# Reading the interface between a minibinder and an FtsZ domain protein

The target is a Bacteroidales protein containing a cell division protein FtsZ C-terminal domain.

Target sequence: MNNGITIWNGYPVHGDIKELDRIIESEDLIKLDKDDVVSVLSTEGESYVTSGVNADLVEAFNEAVNALPCKVDKVDELLIDFCFGNRQPKMSEFSSIKGPLSEANPDINIMWGISSDESLGDSYKVVLVASVKA

Starting minibinder, 87 residues: SPINILQKKLDKKGEYSDYELSPLEDGWIRIKRKGKKDDPKNTVYIYLPMVQDYEEAKKLSEEDVNFILNLIVKAIMKEIKKLKAKQ

A model of the two together, with the target as the first chain:
């Protein structure tokens, strides 16, 4: 876990900013581009990037959420990159995040995408880019 | 069935109702402007194999399918916006 603030493309971000580059540069099934990342980072408040890796998609998601400095109901802008290795995601796996995501602020703005990374093997990775107002 | 639900959702989204969704082999979905030629001005493709797995979808509650398809319709709208921006 990276606790320091670093600068990505002129925006201060808490966490590992190399994840932002990976999101933009990755092979995508559903593309998230630089403008999508900028839209989150440019909002008023503090920006965070977190991730989780697990054989179960929901556990990877929960790991990423738990790495945030606050509960998810405090997040105003959220970008989610679902990263898959060798396994194709099933609809049932995506439905498993409904519970954890339902805890979010009802006014939350969510963008999402799907990328692939063969190095993950049979694991899933979830990267969150979150904006939290002060 | 999931494709039909997606089409109904898209049909309720104002300008996006001008587009039709067609499942293709290999998990691709063609997004094409209704009544126009299948050419680059009017067509974009999105890879969503999970939407075409009808047997998996039958195992899920209507609420869970709706949750997933609401996320997917946002991705489709984004692809349509990109297509229109190139015009």
């Amino acid at each position: 876990m990276n606790n320091g603030i670093t600068i990505w493309n002129g925006y201060p971000v808490h966490g590992d900013i190399k994840e932002l580059d990976r999101i933009i540069e990755s092979e995508d099934l559903i593309k998230l581009d630089k403008d999508d990342v900028v839209s989150v980072l440019s909002t008023e408040g503090e920006s965070y990037v977190t991730s989780g890796v697990n054989a179960d998609l929901v556990e990877a998601f929960n790991e990423a959420v738990n790495a945030l400095p606050c509960k998810v109901d405090k997040v105003d802008e959220l970008l989610i990159d679902f990263c898959f290795g060798n396994r194709q995601p099933k609809m049932s796996e995506f439905s498993s995040i409904k519970g954890p995501l339902s805890e979010a602020n009802p006014d939350i703005n969510i963008m999402w995408g799907i990328s692939s990374d063969e190095s993950l093997g049979d694991s899933y990775k979830v990267v969150l880019v979150a904006s939290v107002k002060a | 069935s999931p494709i039909n639900i997606l089409q109904k959702k898209l049909d309720k989204k104002g300008e996006y109702s001008d587009y039709e969704l067609s499942p293709l082999e290999d998990g691709w979905i063609r997004i094409k402007r209704k009544g126009k030629k299948d050419d680059p001005k009017n067509t974009v493709y999105i890879y969503l194999p999970m939407v075409q797995d009808y047997e998996e979808a039958k195992k899920l509650s209507e609420e869970d399918v709706n949750f997933i398809l609401n996320l997917i319709v946002k991705a489709i709208m984004k692809e349509i916006k990109k297509l229109k921006a190139k015009q």

The target site includes a loop from L29 to D33 with nearby D36, a loop and helical stretch from Q88 to L101, and a strand from I110 to I114. Every structure and effect here comes from a model's assessment of the interface, not from measurement.

Each variant carries substitutions in the binder and is compared with the reference, the best design so far.

## Helix 3 and the contacts around it

What do L to Q at position 69 and K to E at position 74 do together? In binder helix 3, L69 only grazes target M91, and K74 grazes target I110.

Result: Predicted binding is unchanged. Neither new residue keeps a steady contact, and binder I72 loses its packing against target W112. Both substituted positions appear peripheral.

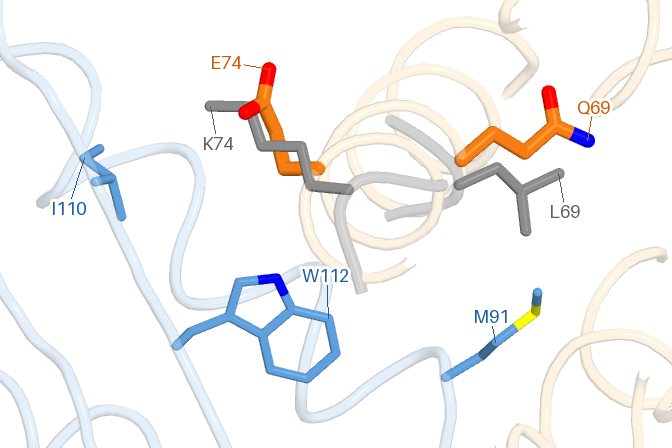
Substitutions to Q69 and E74 near target M91, I110 and W112, with old side chains gray, new ones orange and target residues blue. Throughout, dashed lines are the polar contacts of just the one model drawn; the text goes by what most predictions agree on, which may be fewer bonds.

What follows from E to K at position 63? Binder E63, in helix 3, forms a salt bridge with target K98.

Result: Computed binding holds level. K63 puts like charges close together, and binder E56 loses its contacts with target K90 and S92. New contacts may compensate: binder D53 reaches target K90 and M91, and binder M50 meets target W112.

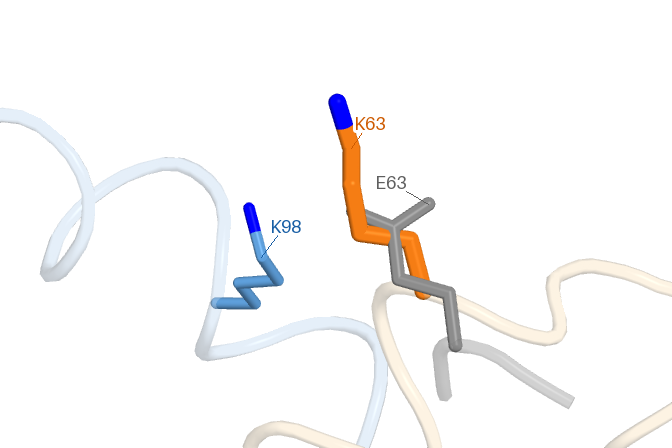
E to K at position 63, beside target K98.

How does E to L at position 56 fare? In binder helix 2, E56 rests against target K90 and hydrogen bonds to the backbone and side chain of target S92.

Result: The predicted effect is strongly negative. The binder cannot be placed reliably, so its contacts are unknown. Leucine's side chain cannot form hydrogen bonds, a plausible cause.

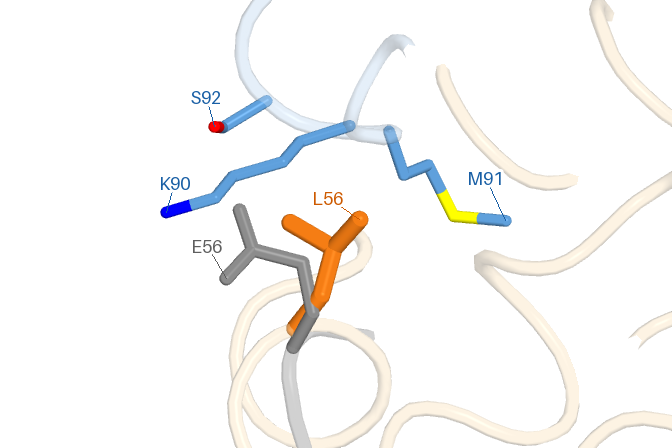
E to L at position 56, overlaid on the reference pose with target K90, M91 and S92.

What about Y to F at position 47? Binder Y47, in strand 3, touches target L29 and hydrogen bonds to target Q88.

Result: Predicted binding stays about the same. The ring still meets target L29, suggesting that the hydroxyl and its bond are dispensable.

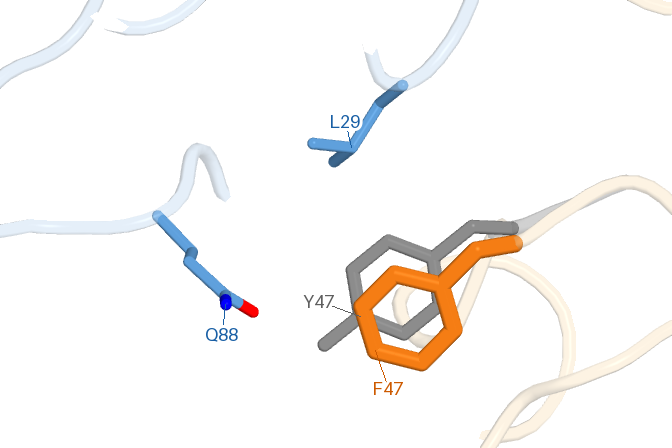
Y to F at position 47, with target L29 and Q88.

What happens with I to F at position 68 and I to E at position 72? In binder helix 3, I68 touches target M91 and S95, while I72 touches target W112.

Result: The predicted effect is neutral. F68 additionally reaches target F94 and I97, while E72 only brushes target W112. Binder P49 gains contacts as binder L48 and L60 lose theirs, so gains and losses may cancel.

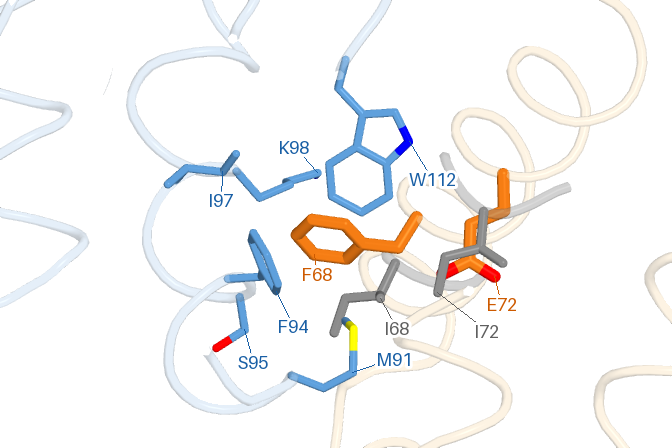
Substitutions to F68 and E72, with target M91, F94, S95, I97, K98 and W112.

How do E to Y at position 56 and L to P at position 71 combine? Binder E56 engages target K90 and S92; binder L71, in helix 3, lies against target W112 and makes a backbone hydrogen bond with it.

Result: Computed binding goes down. Y56 has no lasting contact. P71 still touches target W112, but the backbone bond passes to binder F67. Lost bonds to target S92 or a helix strained by proline could each contribute.

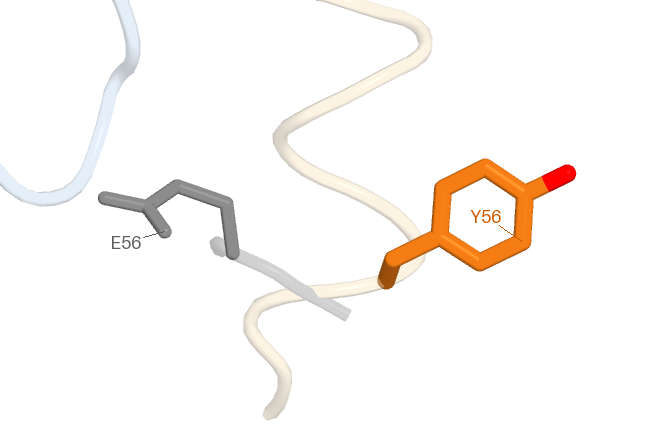
E to Y at position 56, with the old binder overlaid on the new pose and no target residue close enough to draw.

What does M to F at position 50 do? This binder loop methionine skims target P89, M91, F94 and I114.

Result: The modelled interface is about as good as before. F50 settles against target P89, F94 and I114, so a ring appears to fit without adding much. The starting design remains the reference.

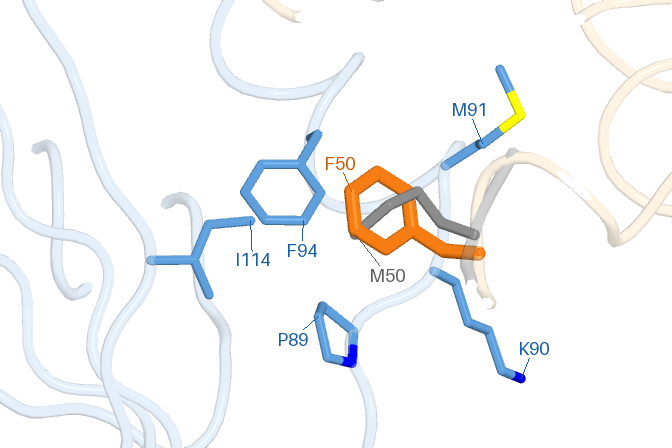
M to F at position 50, among target P89, K90, M91, F94 and I114.

## Around target D36, and binder strand 1

What comes of K to R at position 78? Binder K78, in helix 3, lies against target D36 in a salt bridge and hydrogen bonds to the backbone of target K31.

Result: Predicted binding is improved, and this variant becomes the reference. R78 keeps the bridge and the bond, adds a hydrogen bond to the backbone of target W112, and touches target M111. Arginine's broad guanidinium group has more hydrogen bond donors, which probably lets it link the target's loop and strand.

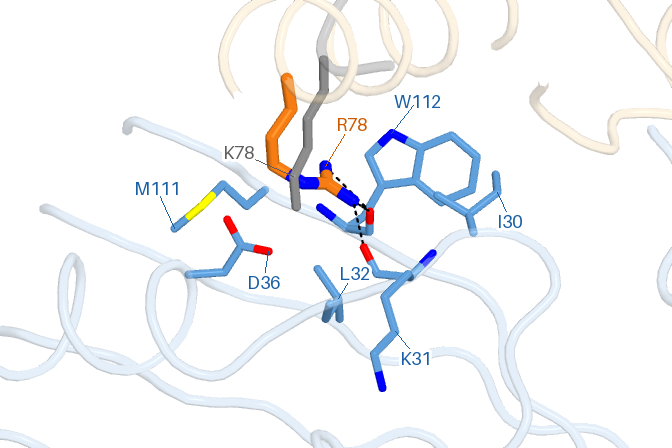
K to R at position 78, with target I30, K31, L32, D36, M111 and W112.

What is the effect of P to L at position 23 with E to K at position 25? Both lie in binder strand 1, without steady target contact.

Result: Computed binding goes up sharply, and both substitutions join R78 in the reference. Neither new residue engages the target, so contacts do not explain the gain. Replacing proline might regularize the strand, but neither substitution is tested alone.

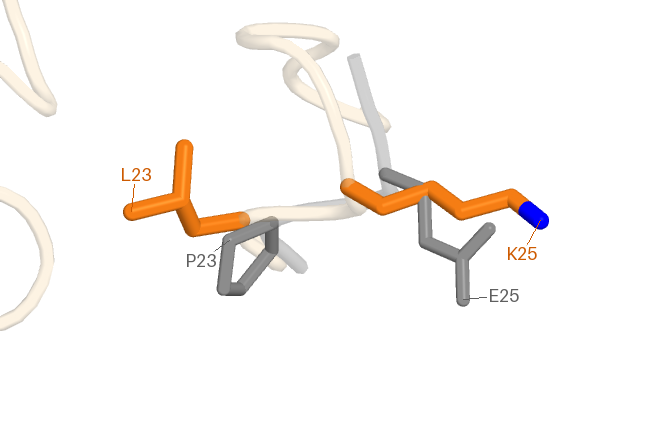
Substitutions to L23 and K25, with no target residue close enough to draw.

## The face meeting target K90 to L101, and its surroundings

How does E to R at position 56 turn out? In this reference, binder E56 touches target K90 and M91 and hydrogen bonds to target S92.

Result: The modelled interface deteriorates severely. R56 finds no stable partner, although binder Y54 now meets target M91. Arginine probably cannot replace glutamate as a hydrogen bond acceptor, and target K90 may repel it.

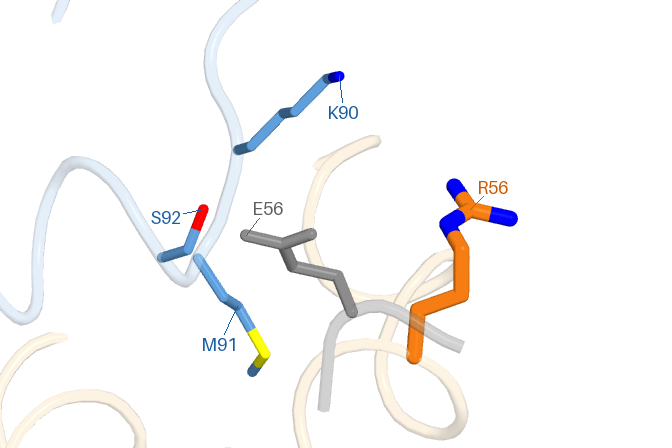
E to R at position 56, with target K90, M91 and S92.

What about S to G at position 1? The binder's first residue has no regular contact with the target.

Result: Predicted binding is unchanged. G1 makes none either, consistent with a chain end outside the interface.

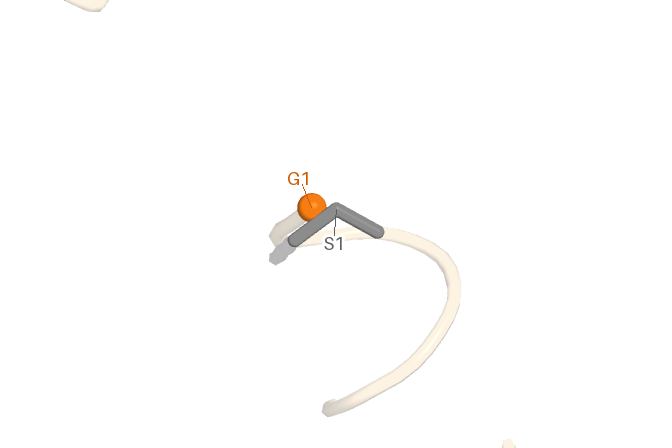
S to G at position 1, with no target residue near enough to show.

What does E to K at position 63 do in the present reference? Binder E63 now rests against target K98 as well as forming the salt bridge.

Result: This time the substitution is predicted to impair binding greatly. K63 scarcely touches target K98, and binder D53 again gains contacts at target K90 and M91 as binder E56 loses them. Charge repulsion may contribute, but the contacts do not explain why the starting design tolerates it. A neutral outcome need not transfer between designs.

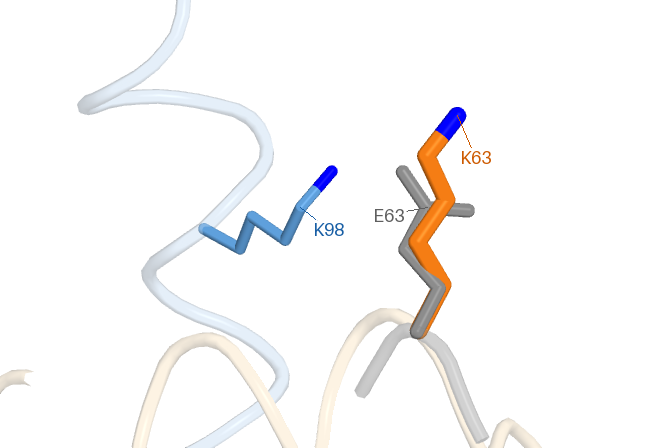
E to K at position 63, with target K98.

What follows from L to P at position 60? This binder loop leucine sits against target M91 and S92.

Result: Computed binding goes down steeply. P60 only grazes target S95, and binder E56 loses its packing and its bond to the backbone of target S92. Leucine may both cover the target methionine and help position the glutamate.

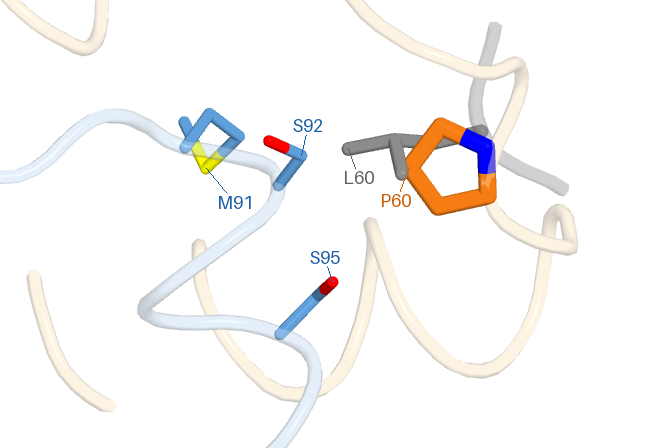
L to P at position 60, with target M91, S92 and S95.

How does V to P at position 51 fare? Binder V51 lies in a loop and has no consistent target contact.

Result: The predicted effect is negative. P51 reaches target M91, and binder W28 and Y47 gain contacts. However, binder L48 leaves target I30, and binder M50 leaves target M91 and F94. Proline likely reshapes the loop at a net cost.

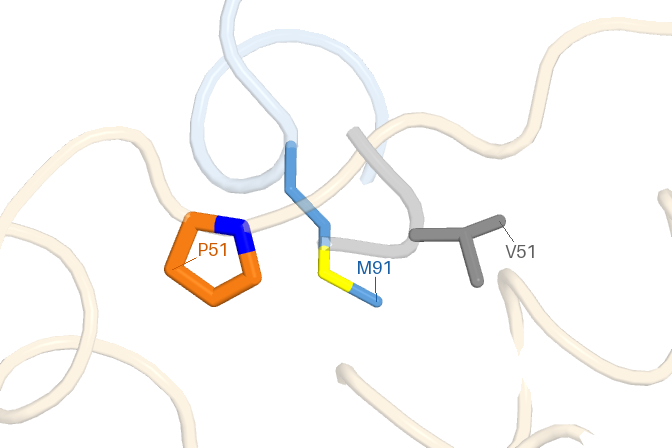
V to P at position 51 near target M91, with the old binder overlaid on the new pose.

What happens with L to D at position 60, where the binder's leucine touches target M91 and S92?

Result: Predicted binding is reduced. D60 holds no steady contact, and binder E56 loses contacts as it does with P60. Both replacements remove the leucine side chain, which supports a role for its hydrophobic bulk.

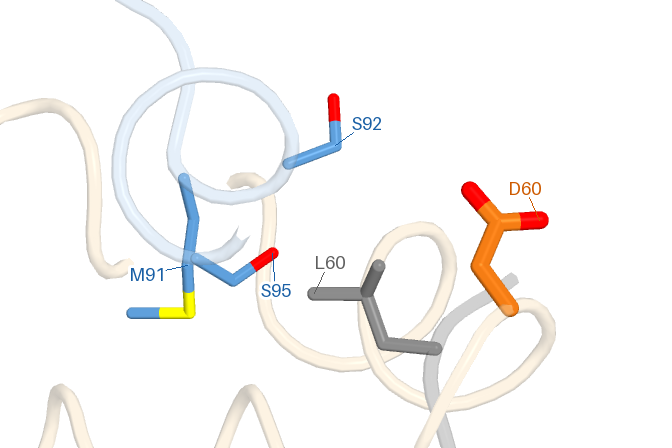
L to D at position 60, with target M91, S92 and S95.

What does V to Y at position 44 do? Binder V44, in strand 3, does not steadily touch the target.

Result: The modelled interface deteriorates. Y44 also lacks a target partner, so contacts offer no explanation. The larger ring might disturb the binder's own fold.

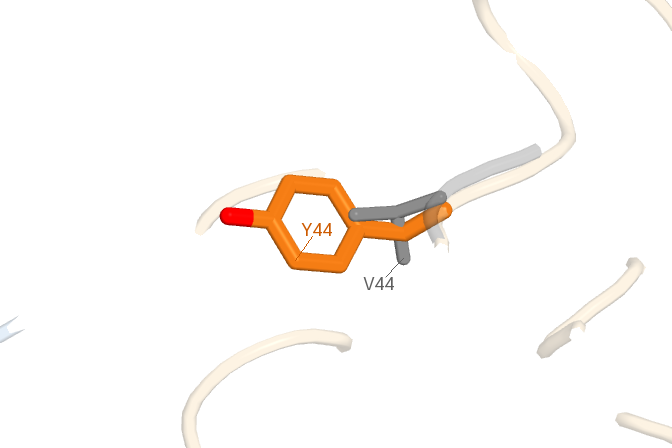
V to Y at position 44, with no target residue within drawing range.

What comes of F to W at position 67? In binder helix 3, F67 nestles among target S95, I97, K98 and L101.

Result: Predicted binding is greatly reduced. W67 loses target S95 but retains the others, and binder P49 meets target Q88. The bulkier indole may fit poorly, though these modest contact changes hardly explain so large a drop.

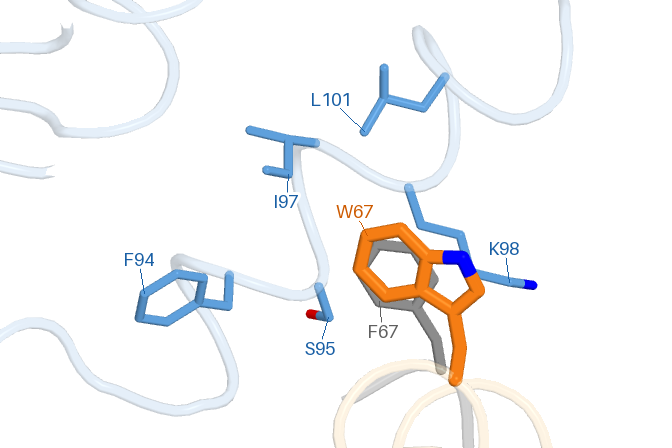
F to W at position 67, with target F94, S95, I97, K98 and L101.

How do E to D at position 56 and E to H at position 79 act together? Binder E56 engages target K90, M91 and S92, while binder E79, in helix 3, brushes target K31.

Result: The pair is predicted to impair binding severely, and no reliable arrangement of the complex emerges. Aspartate's shorter reach may matter, but its effect cannot be separated from histidine's.

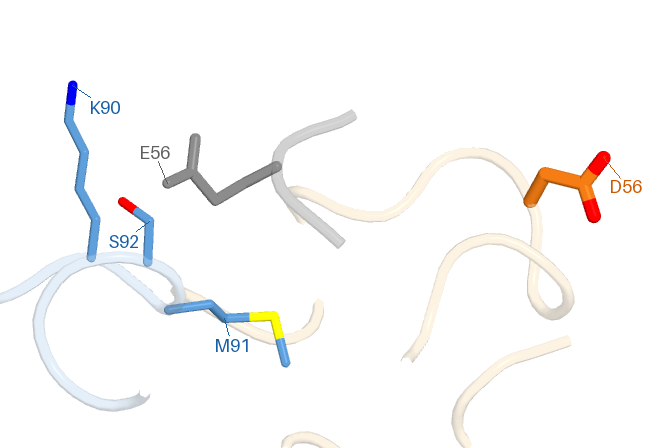
E to D at position 56, overlaid on the reference pose with target K90, M91 and S92.

What if E to D at position 56 comes with F to Y at position 67? Binder E56 contacts target K90 to S92, and binder F67 touches target S95, I97, K98 and L101.

Result: Computed binding goes down. D56 hydrogen bonds to target S92 and the backbone of target M91, so aspartate can reach this site. Y67 keeps only target K98, perhaps because its hydroxyl suits the hydrophobic patch poorly. Either substitution could be responsible.

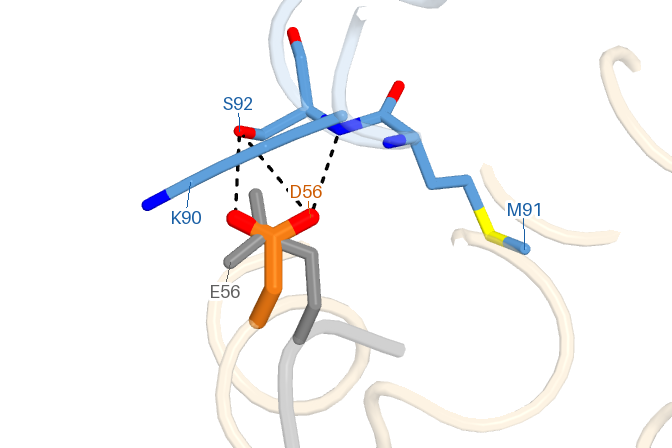
E to D at position 56, with target K90, M91 and S92.

## The whole interface

The best design carries P to L at position 23, E to K at position 25 and K to R at position 78. Its interface is confidently modelled, and its predicted binding is far better than at the start.

Final sequence: SPINILQKKLDKKGEYSDYELSLLKDGWIRIKRKGKKDDPKNTVYIYLPMVQDYEEAKKLSEEDVNFILNLIVKAIMREIKKLKAKQ

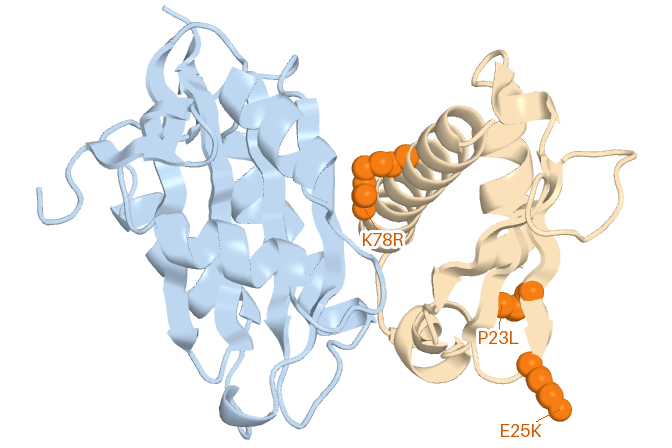
The final complex, with the target pale blue, the binder pale orange and side chains that differ from the start as orange spheres.

The predictions favor a hydrophobic center. Binder L60 and I68 cover target M91, binder F67 meets target I97 and L101, and binder L71 and A75 lie against target W112. Leucine at 60 and phenylalanine at 67 fare better than every variant that replaces them.

Around that center, they favor well-matched polar groups: glutamate at 56 for target S92, acids at 63 and 64 for target K98, and arginine at 78 for target D36 and nearby backbone. Binder K82 also forms salt bridges with target D33 and D36, though it is never varied. The binder's L23 and K25 are favored as a pair despite having no steady target contact.

The predictions tolerate phenylalanine at binder positions 47 and 50 in the starting design. They argue against replacing E56, placing lysine at 63 in the improved design, introducing proline at 51 or 60 or aspartate at 60, and using tyrosine at 44 or tryptophan at 67.